Engineer: The target is a GatB/YqeY domain-containing protein from Bacillus, with this sequence: MNKLIDQIKKDRITAMKSGDKEKLSTLRLLISKLEKEKVTNKLTDISELSDEQAERVVVKSIRELDKEIEAYKNVNRDTASQEVEKELLSTYLPKPLTIDELKAVVREIATKTAESGKNIGLAMKQLKSAIGSRADMGTASKMLKEELNKQGEQ

The starting minibinder is: MSERVARLLDEIEENPEYFQAFTRLYDYFEEHGYLDLLADDRGRDAAGDRARAFARRNGLDYGIVFRLLRVLREAVWAQREREREERRRRQ

Here is the predicted structure of the unmutated complex.
């Protein structure tokens, strides 16, 4: 049972058993967001969500927490609760690519693009698929454009 | 949480069919606000009606769903008792 949805549901049971109120609250909210994603995708149960679909919900939830943390800091409010929530949610995402790993992915795509007739739109699709949630697409796409320009000069 | 309830939850997690049925029942109750029906004996009949409808719509054995509902009820009671106890200590 290696599906992300199943792990989230299992962690909710673990939080119930340990009496971890804050973890349980965070997971209940996440599952509520997954229920909304289920409806958007016209599914009958959240267990039908793919890992990719569930990861997108987790990423969106973290982005919302980041906005809340920034807003609290601007008015000097404590953010410890949101930081703990963010840490828990981050455990559901794959490890970020290192800068060297990202550079390697970008170079491979750029080389394939140069060999197959410089379709930058296809290259961007390949980049998005390759990095998933492991790197910022804005940063990666800038690196890809730069690499494509360098290879075009040769 | 009682050792009996914790052990029952462990058994549910070890059986994929029970795990899927339990977590779908939990999701159903939580999303619709039906967990409050599990908080005391006053909601017992209504909770049973909701679980029966869930079992029917999902083609699940009523006996299995009823046993899973009992485990969920016990877990909800334990969690809410801890919350009440914590509020008393902070007052």
């Amino acid at each position: 049972m290696n599906k992300l949805i199943d792990q989230i549901k299992k962690d909710r049971i673990t939080a119930m058993k340990s009496g971890d109120k804050e973890k349980l609250s965070t997971l209940r909210l996440l599952i509520s967001k997954l229920e909304k994603e289920k409806v958007t995708n016209k599914l009958t149960d959240i267990s039908e969500l793919s890992d990719e679909q569930a990861e997108r919900v987790v990423v969106k939830s973290i982005r919302e927490l980041d906005k809340e943390i920034e807003a609290y800091k601007n008015v000097n409010r404590d953010t410890a609760s949101q930081e703990v929530e963010k840490e828990l949610l981050s455990t559901y995402l794959p490890k970020p690519l290192t800068i060297d790993e990202l550079k390697a992915v970008v170079r491979e795509i750029a080389t394939k693009t140069a060999e197959s007739g410089k379709n930058i739109g296809l290259a961007m699709k390949q980049l998005k698929s390759a990095i998933g949630s492991r790197a910022d697409m804005g940063t990666a796409s800038k690196m890809l454009k730069e690499e494509l320009n360098k290879q075009g000069e040769q | 949480m009682s050792e009996r309830v914790a052990r029952l939850l462990d058994e549910i997690e070890e059986n994929p069919e029970y795990f899927q049925a339990f977590t779908r029942l939990y999701d159903y109750f939580e999303e619709h606000g039906y967990l409050d029906l599990l908080a005391d004996d006053r909601g017992r009949d209504a909770a049973g009606d909701r679980a029966r409808a869930f079992a029917r719509r999902n083609g699940l054995d009523y006996g299995i769903v009823f046993r899973l509902l009992r485990v969920l009820r016990e877990a909800v009671w334990a969690q809410r008792e801890r919350e009440r106890e914590e509020r008393r200590r902070r007052q």

Analyst: Every structure and outcome here is a computed prediction, with no measured affinity behind it.

Engineer: What does A75L, in the binder's fifth helix, do?

Analyst: It is predicted to weaken binding. Ala75 only grazes the target's Met16, and leucine rests against it more fully. However, binder Glu13 stops packing on target Ile13, and binder Phe19 on target Lys9. The extra bulk may shift the binder enough to loosen those contacts.

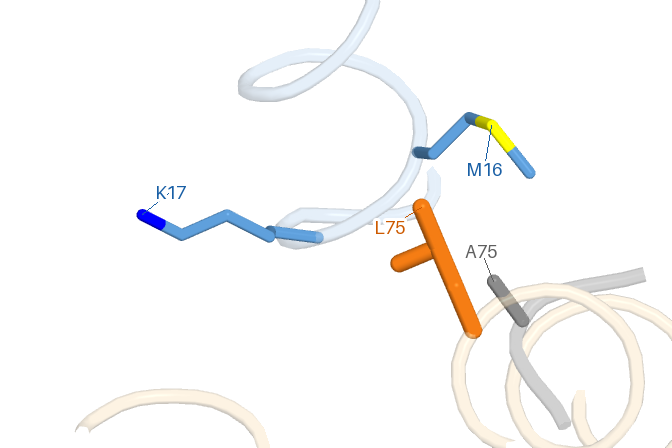
A75L beside the target's Met16 and Lys17, with the old side chain gray, the new one orange and target residues blue. In every panel, a dashed line is a polar contact in that particular model; some don't hold up in repeat predictions, and the text doesn't count them.

Engineer: What about R82L, farther along that helix?

Analyst: Predicted affinity is far lower. Arg82 lies against Gly19 in a target loop, whereas the leucine variant has no reliable placement on the target. A branched hydrocarbon may be a poor partner for the loop's polar backbone.

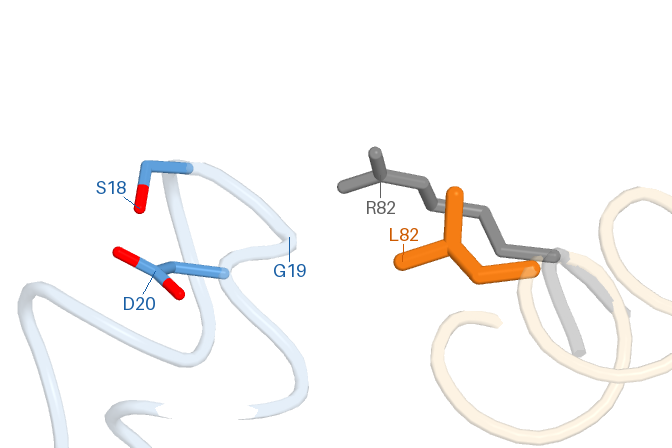
R82L overlaid on the earlier design's pose, near target Ser18, Gly19 and Asp20.

Engineer: How does A75N compare with the starting design?

Analyst: It is predicted to bind much more weakly. Alanine's light touch on target Met16 gives way to an uncertain binding arrangement. Since leucine also fares poorly, the site probably favors a small residue, and asparagine adds the further problem of a polar amide beside a greasy methionine.

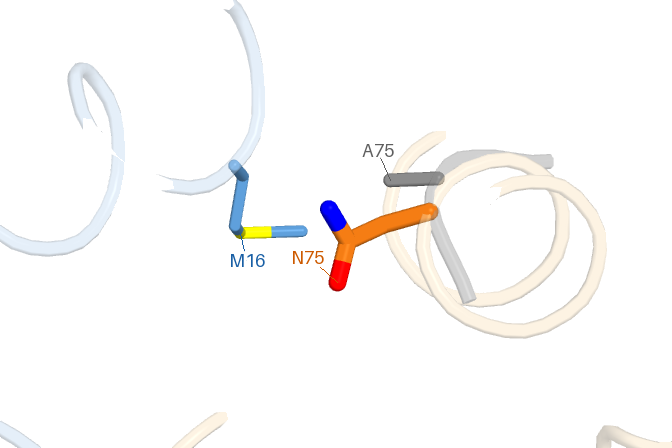
A75N overlaid on the earlier design's pose, beside target Met16.

Engineer: And R24Q, in the binder's second helix?

Analyst: That substitution is predicted to be very harmful. Arg24 packs against the target's Asp45 and forms a salt bridge with it, while with glutamine no convincing complex emerges. Glutamine is shorter and neutral, so losing that charge pairing is a likely cause.

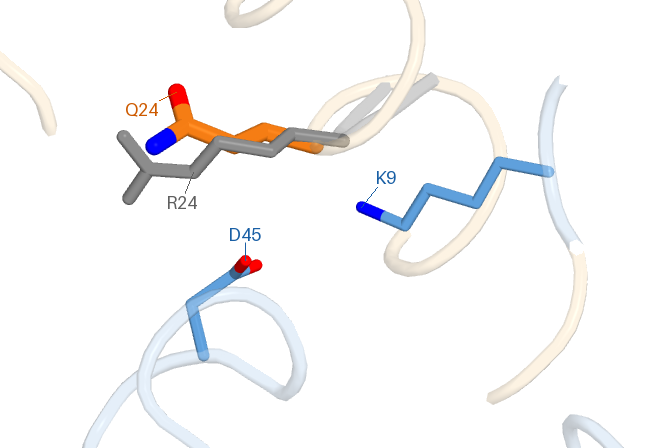
R24Q overlaid on the earlier design's pose, with target Lys9 and Asp45.

Engineer: What happens with F19K, in the same helix?

Analyst: Predicted binding weakens sharply. Phe19 nestles among the target's Asp6, Lys9, Lys10 and Ile13, and the lysine variant finds no dependable position. The ring presumably covers the isoleucine and the hydrocarbon stems of the target's lysines. A lysine offers no such broad face and brings positive charge close to theirs.

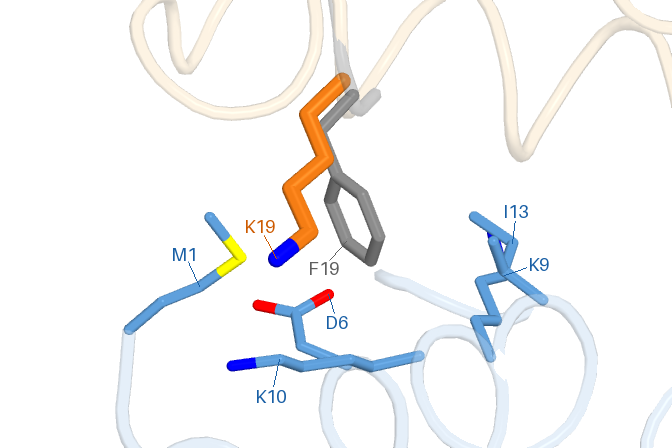
F19K overlaid on the earlier design's pose, among target Met1, Asp6, Lys9, Lys10 and Ile13.

Engineer: How does E31F fare?

Analyst: Predicted affinity is about the same, so the starting design remains the running best. Glu31 rests against the target's Glu35, and phenylalanine does likewise. Removing an acid from beside another acid might seem useful, but a charged neighbor probably has little to offer an aromatic ring either.

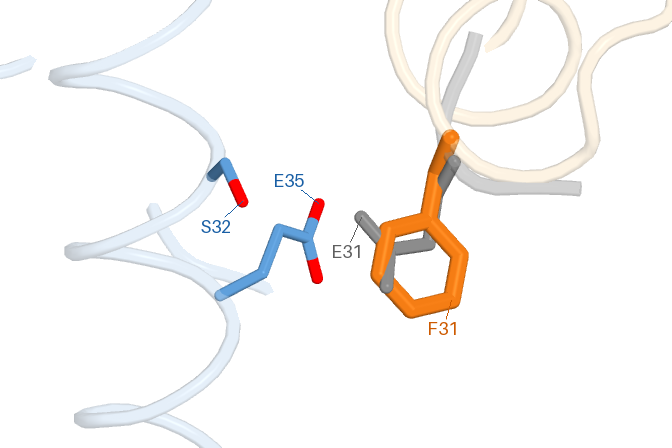
E31F near the target's Ser32 and Glu35.

Engineer: What does Y26W do, also in the second helix?

Analyst: This design is predicted to bind more tightly and becomes the running best. Tyr26 packs on the target's Arg12 and Met16. Tryptophan keeps those contacts and also reaches target Ile13 and Leu24, while binder Ala75 now sits firmly against Met16. The larger ring system seems to cover this mostly hydrophobic patch more completely.

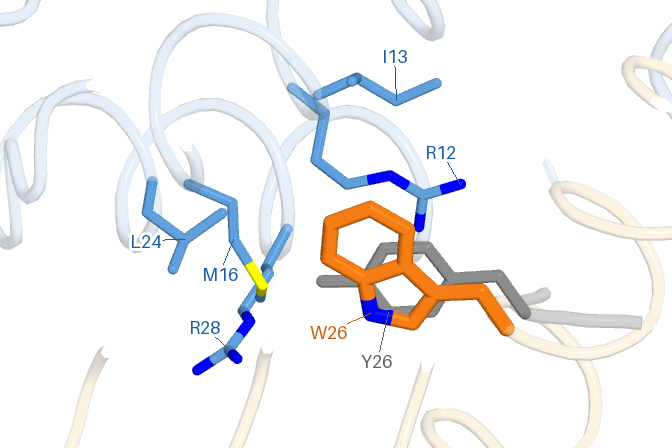
Y26W among the target's Arg12, Ile13, Met16, Leu24 and Arg28.

Engineer: With Trp26 in place, what about E13I in the binder's first helix?

Analyst: It is predicted to strengthen binding, so the running best now carries Y26W and E13I. Glu13 packs on the target's Ile13 and forms a salt bridge with its Lys17. The new isoleucine gives up the bridge, keeps the packing and adds target Lys10. Elsewhere, binder Asp10 settles against target Lys17, binder Phe19 reaches target Met1, and binder Arg82 hydrogen-bonds to the backbone of target Met16. Better nonpolar packing apparently outweighs the lost charge pair.

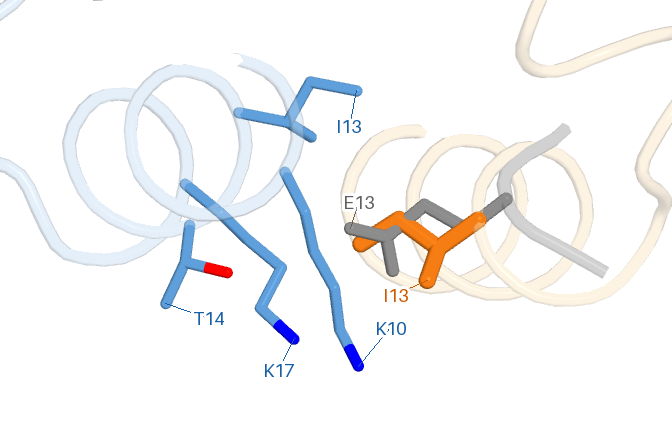
E13I with the target's Lys10, Ile13, Thr14 and Lys17.

Engineer: What does E31L do to that running best?

Analyst: It is predicted to be harmless, but brings no gain and is not kept. In this background, Glu31 forms a salt bridge with target Lys38 while lying near the like-charged target Glu35. Leucine only brushes Glu35, and binder Arg82 loses its backbone hydrogen bond. The attraction and repulsion removed may roughly cancel.

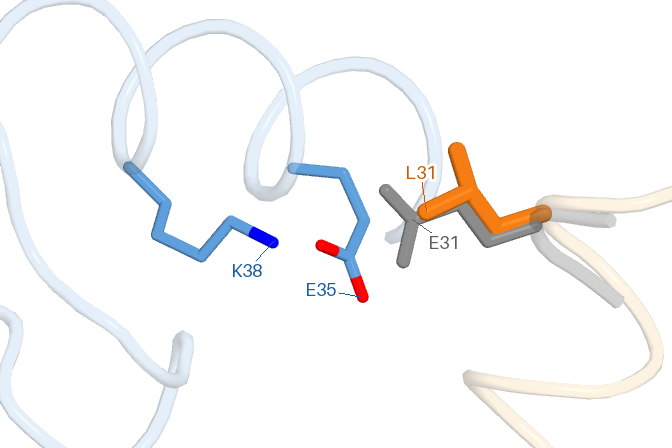
E31L beside the target's Glu35 and Lys38.

Engineer: And L9A, in the first helix?

Analyst: Predicted affinity drops steeply. Leu9 packs against the target's Ile13 and Lys17. With alanine, the binder is modelled in a different pose, where this residue meets target Ile120 instead. A methyl group probably cannot supply the hydrophobic bulk that holds the first helix at the original site.

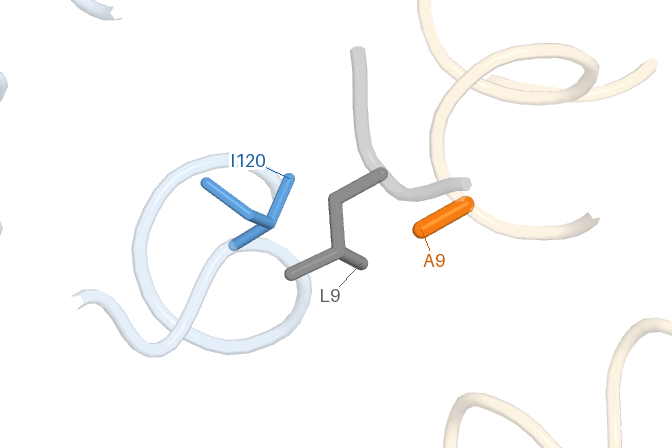
L9A near target Ile120, with the old binder overlaid on the new pose.

Engineer: What comes of R50V, in the binder's fourth helix?

Analyst: The design is predicted to bind more weakly. Neither arginine nor valine has a consistent contact with the target, and the variant even gains a salt bridge between binder Glu30 and target Arg12, so the contacts do not explain the result. Valine is less favorable in helices and might disturb the binder's fold, but that is speculation.

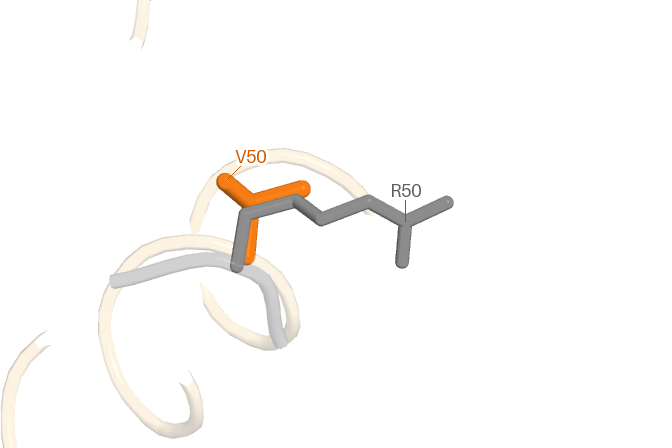
R50V, with no target residue close enough to be drawn.

Engineer: How about D27A, in the second helix?

Analyst: It is predicted to weaken binding severely. Asp27 forms salt bridges with the target's Lys9 and Arg12, and with alanine the binder cannot be placed with any certainty. The aspartate also lies near target Glu35 and Asp45, but its attraction to the basic residues appears to matter much more than that repulsion.

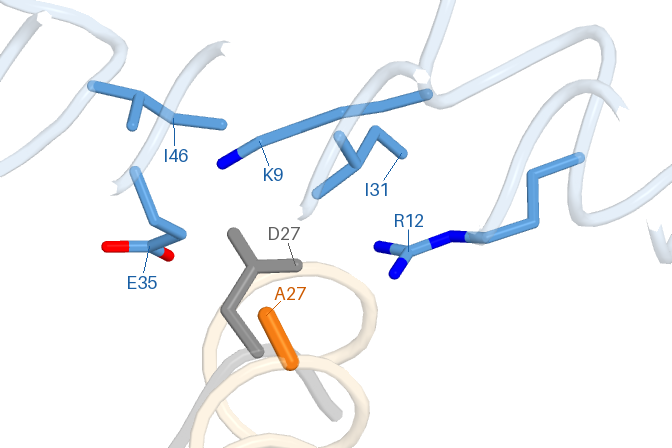
D27A overlaid on the earlier design's pose, with target Lys9, Arg12, Ile31, Glu35 and Ile46.

Engineer: What is the outcome for F19H?

Analyst: This design is predicted to bind far more weakly than the running best. Phe19 spans the target's Met1, Asp6, Lys9, Lys10 and Ile13, whereas histidine retains only Lys10. Binder Gln20 also loses its hydrogen bond to target Asp6, binder Met1 leaves target Lys17, and binder Arg82 leaves target Gly19. Histidine is aromatic but smaller and more polar, so together with the lysine result this suggests a need for a large hydrophobic face.

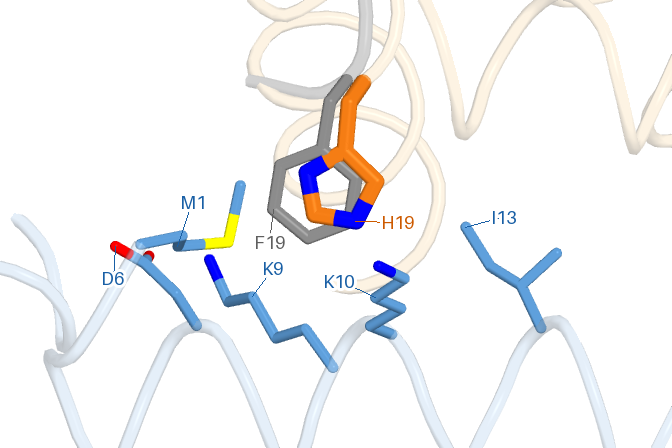
F19H among the target's Met1, Asp6, Lys9, Lys10 and Ile13.

Engineer: What does R82Q do?

Analyst: Predicted binding is essentially unchanged, and the running best keeps its arginine. Arg82 hydrogen-bonds to the backbone of target Met16 and packs on target Gly19, while glutamine just skims Gly19. Those contacts and the positive charge therefore seem dispensable here. A polar side chain may suit this spot better than leucine, although the leucine result comes from the starting design, so the comparison is imperfect.

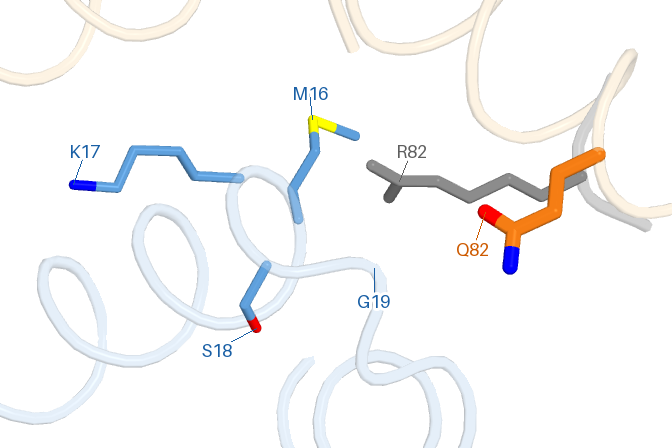
R82Q near the target's Met16, Lys17, Ser18 and Gly19.

Engineer: And T23F, in the second helix?

Analyst: The substitution is predicted to be highly harmful. Thr23 packs against the target's Lys9, and phenylalanine leaves the complex without a well-defined arrangement. The position lies between the binder's Phe19 and Asp27 on the same helical face, where a large ring probably has too little room.

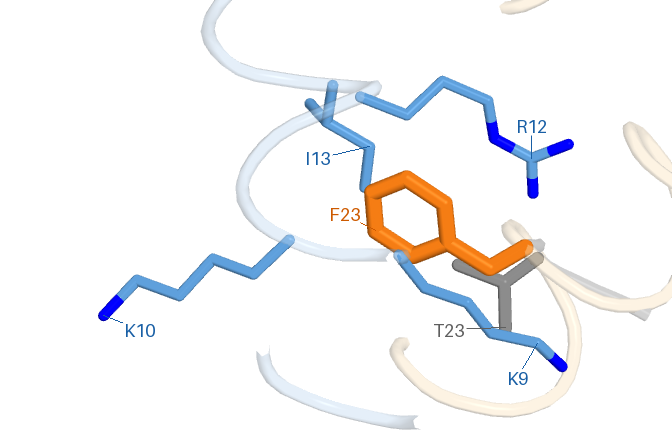
T23F overlaid on the earlier design's pose, with target Lys9, Lys10, Arg12 and Ile13.

Engineer: Which design is best overall?

Analyst: The one carrying Y26W and E13I. It has a confidently modelled interface and is predicted to bind far more tightly than the starting design. Its sequence is: MSERVARLLDEIIENPEYFQAFTRLWDYFEEHGYLDLLADDRGRDAAGDRARAFARRNGLDYGIVFRLLRVLREAVWAQREREREERRRRQ

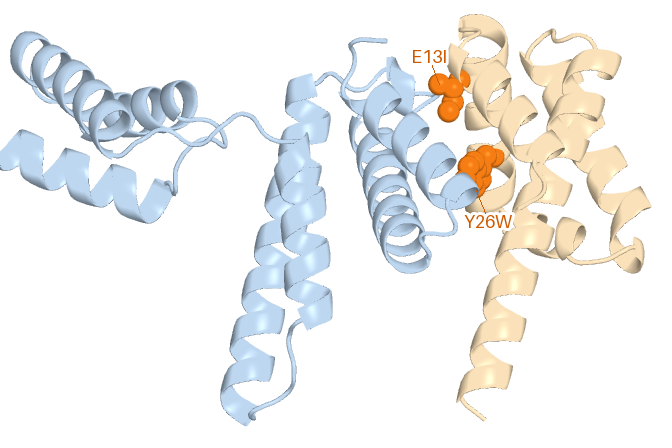
The final complex, with the target pale blue, the binder pale orange and the substituted side chains Ile13 and Trp26 as orange spheres.

Engineer: So what does this target want from a binder?

Analyst: The predictions favor hydrophobic coverage of the target helix bearing Lys9, Lys10, Ile13, Met16 and Lys17. On the binder, that means leucine at 9, isoleucine at 13, phenylalanine at 19 and tryptophan at 26, which also reaches target Leu24. Around this core, they favor complementary charges, with binder Asp27 facing target Lys9 and Arg12, and binder Arg24 facing target Asp45.

Binder positions 23 and 75 appear to need compact side chains, threonine and alanine respectively. Position 31 tolerates phenylalanine or leucine without benefit, and position 82 accepts arginine or glutamine. The predictions argue against shrinking Leu9, making position 19 polar, neutralizing Arg24 or Asp27, enlarging Thr23 or Ala75, and putting leucine at 82. They also favor keeping Arg50 over valine, even though it makes no lasting contact with the target.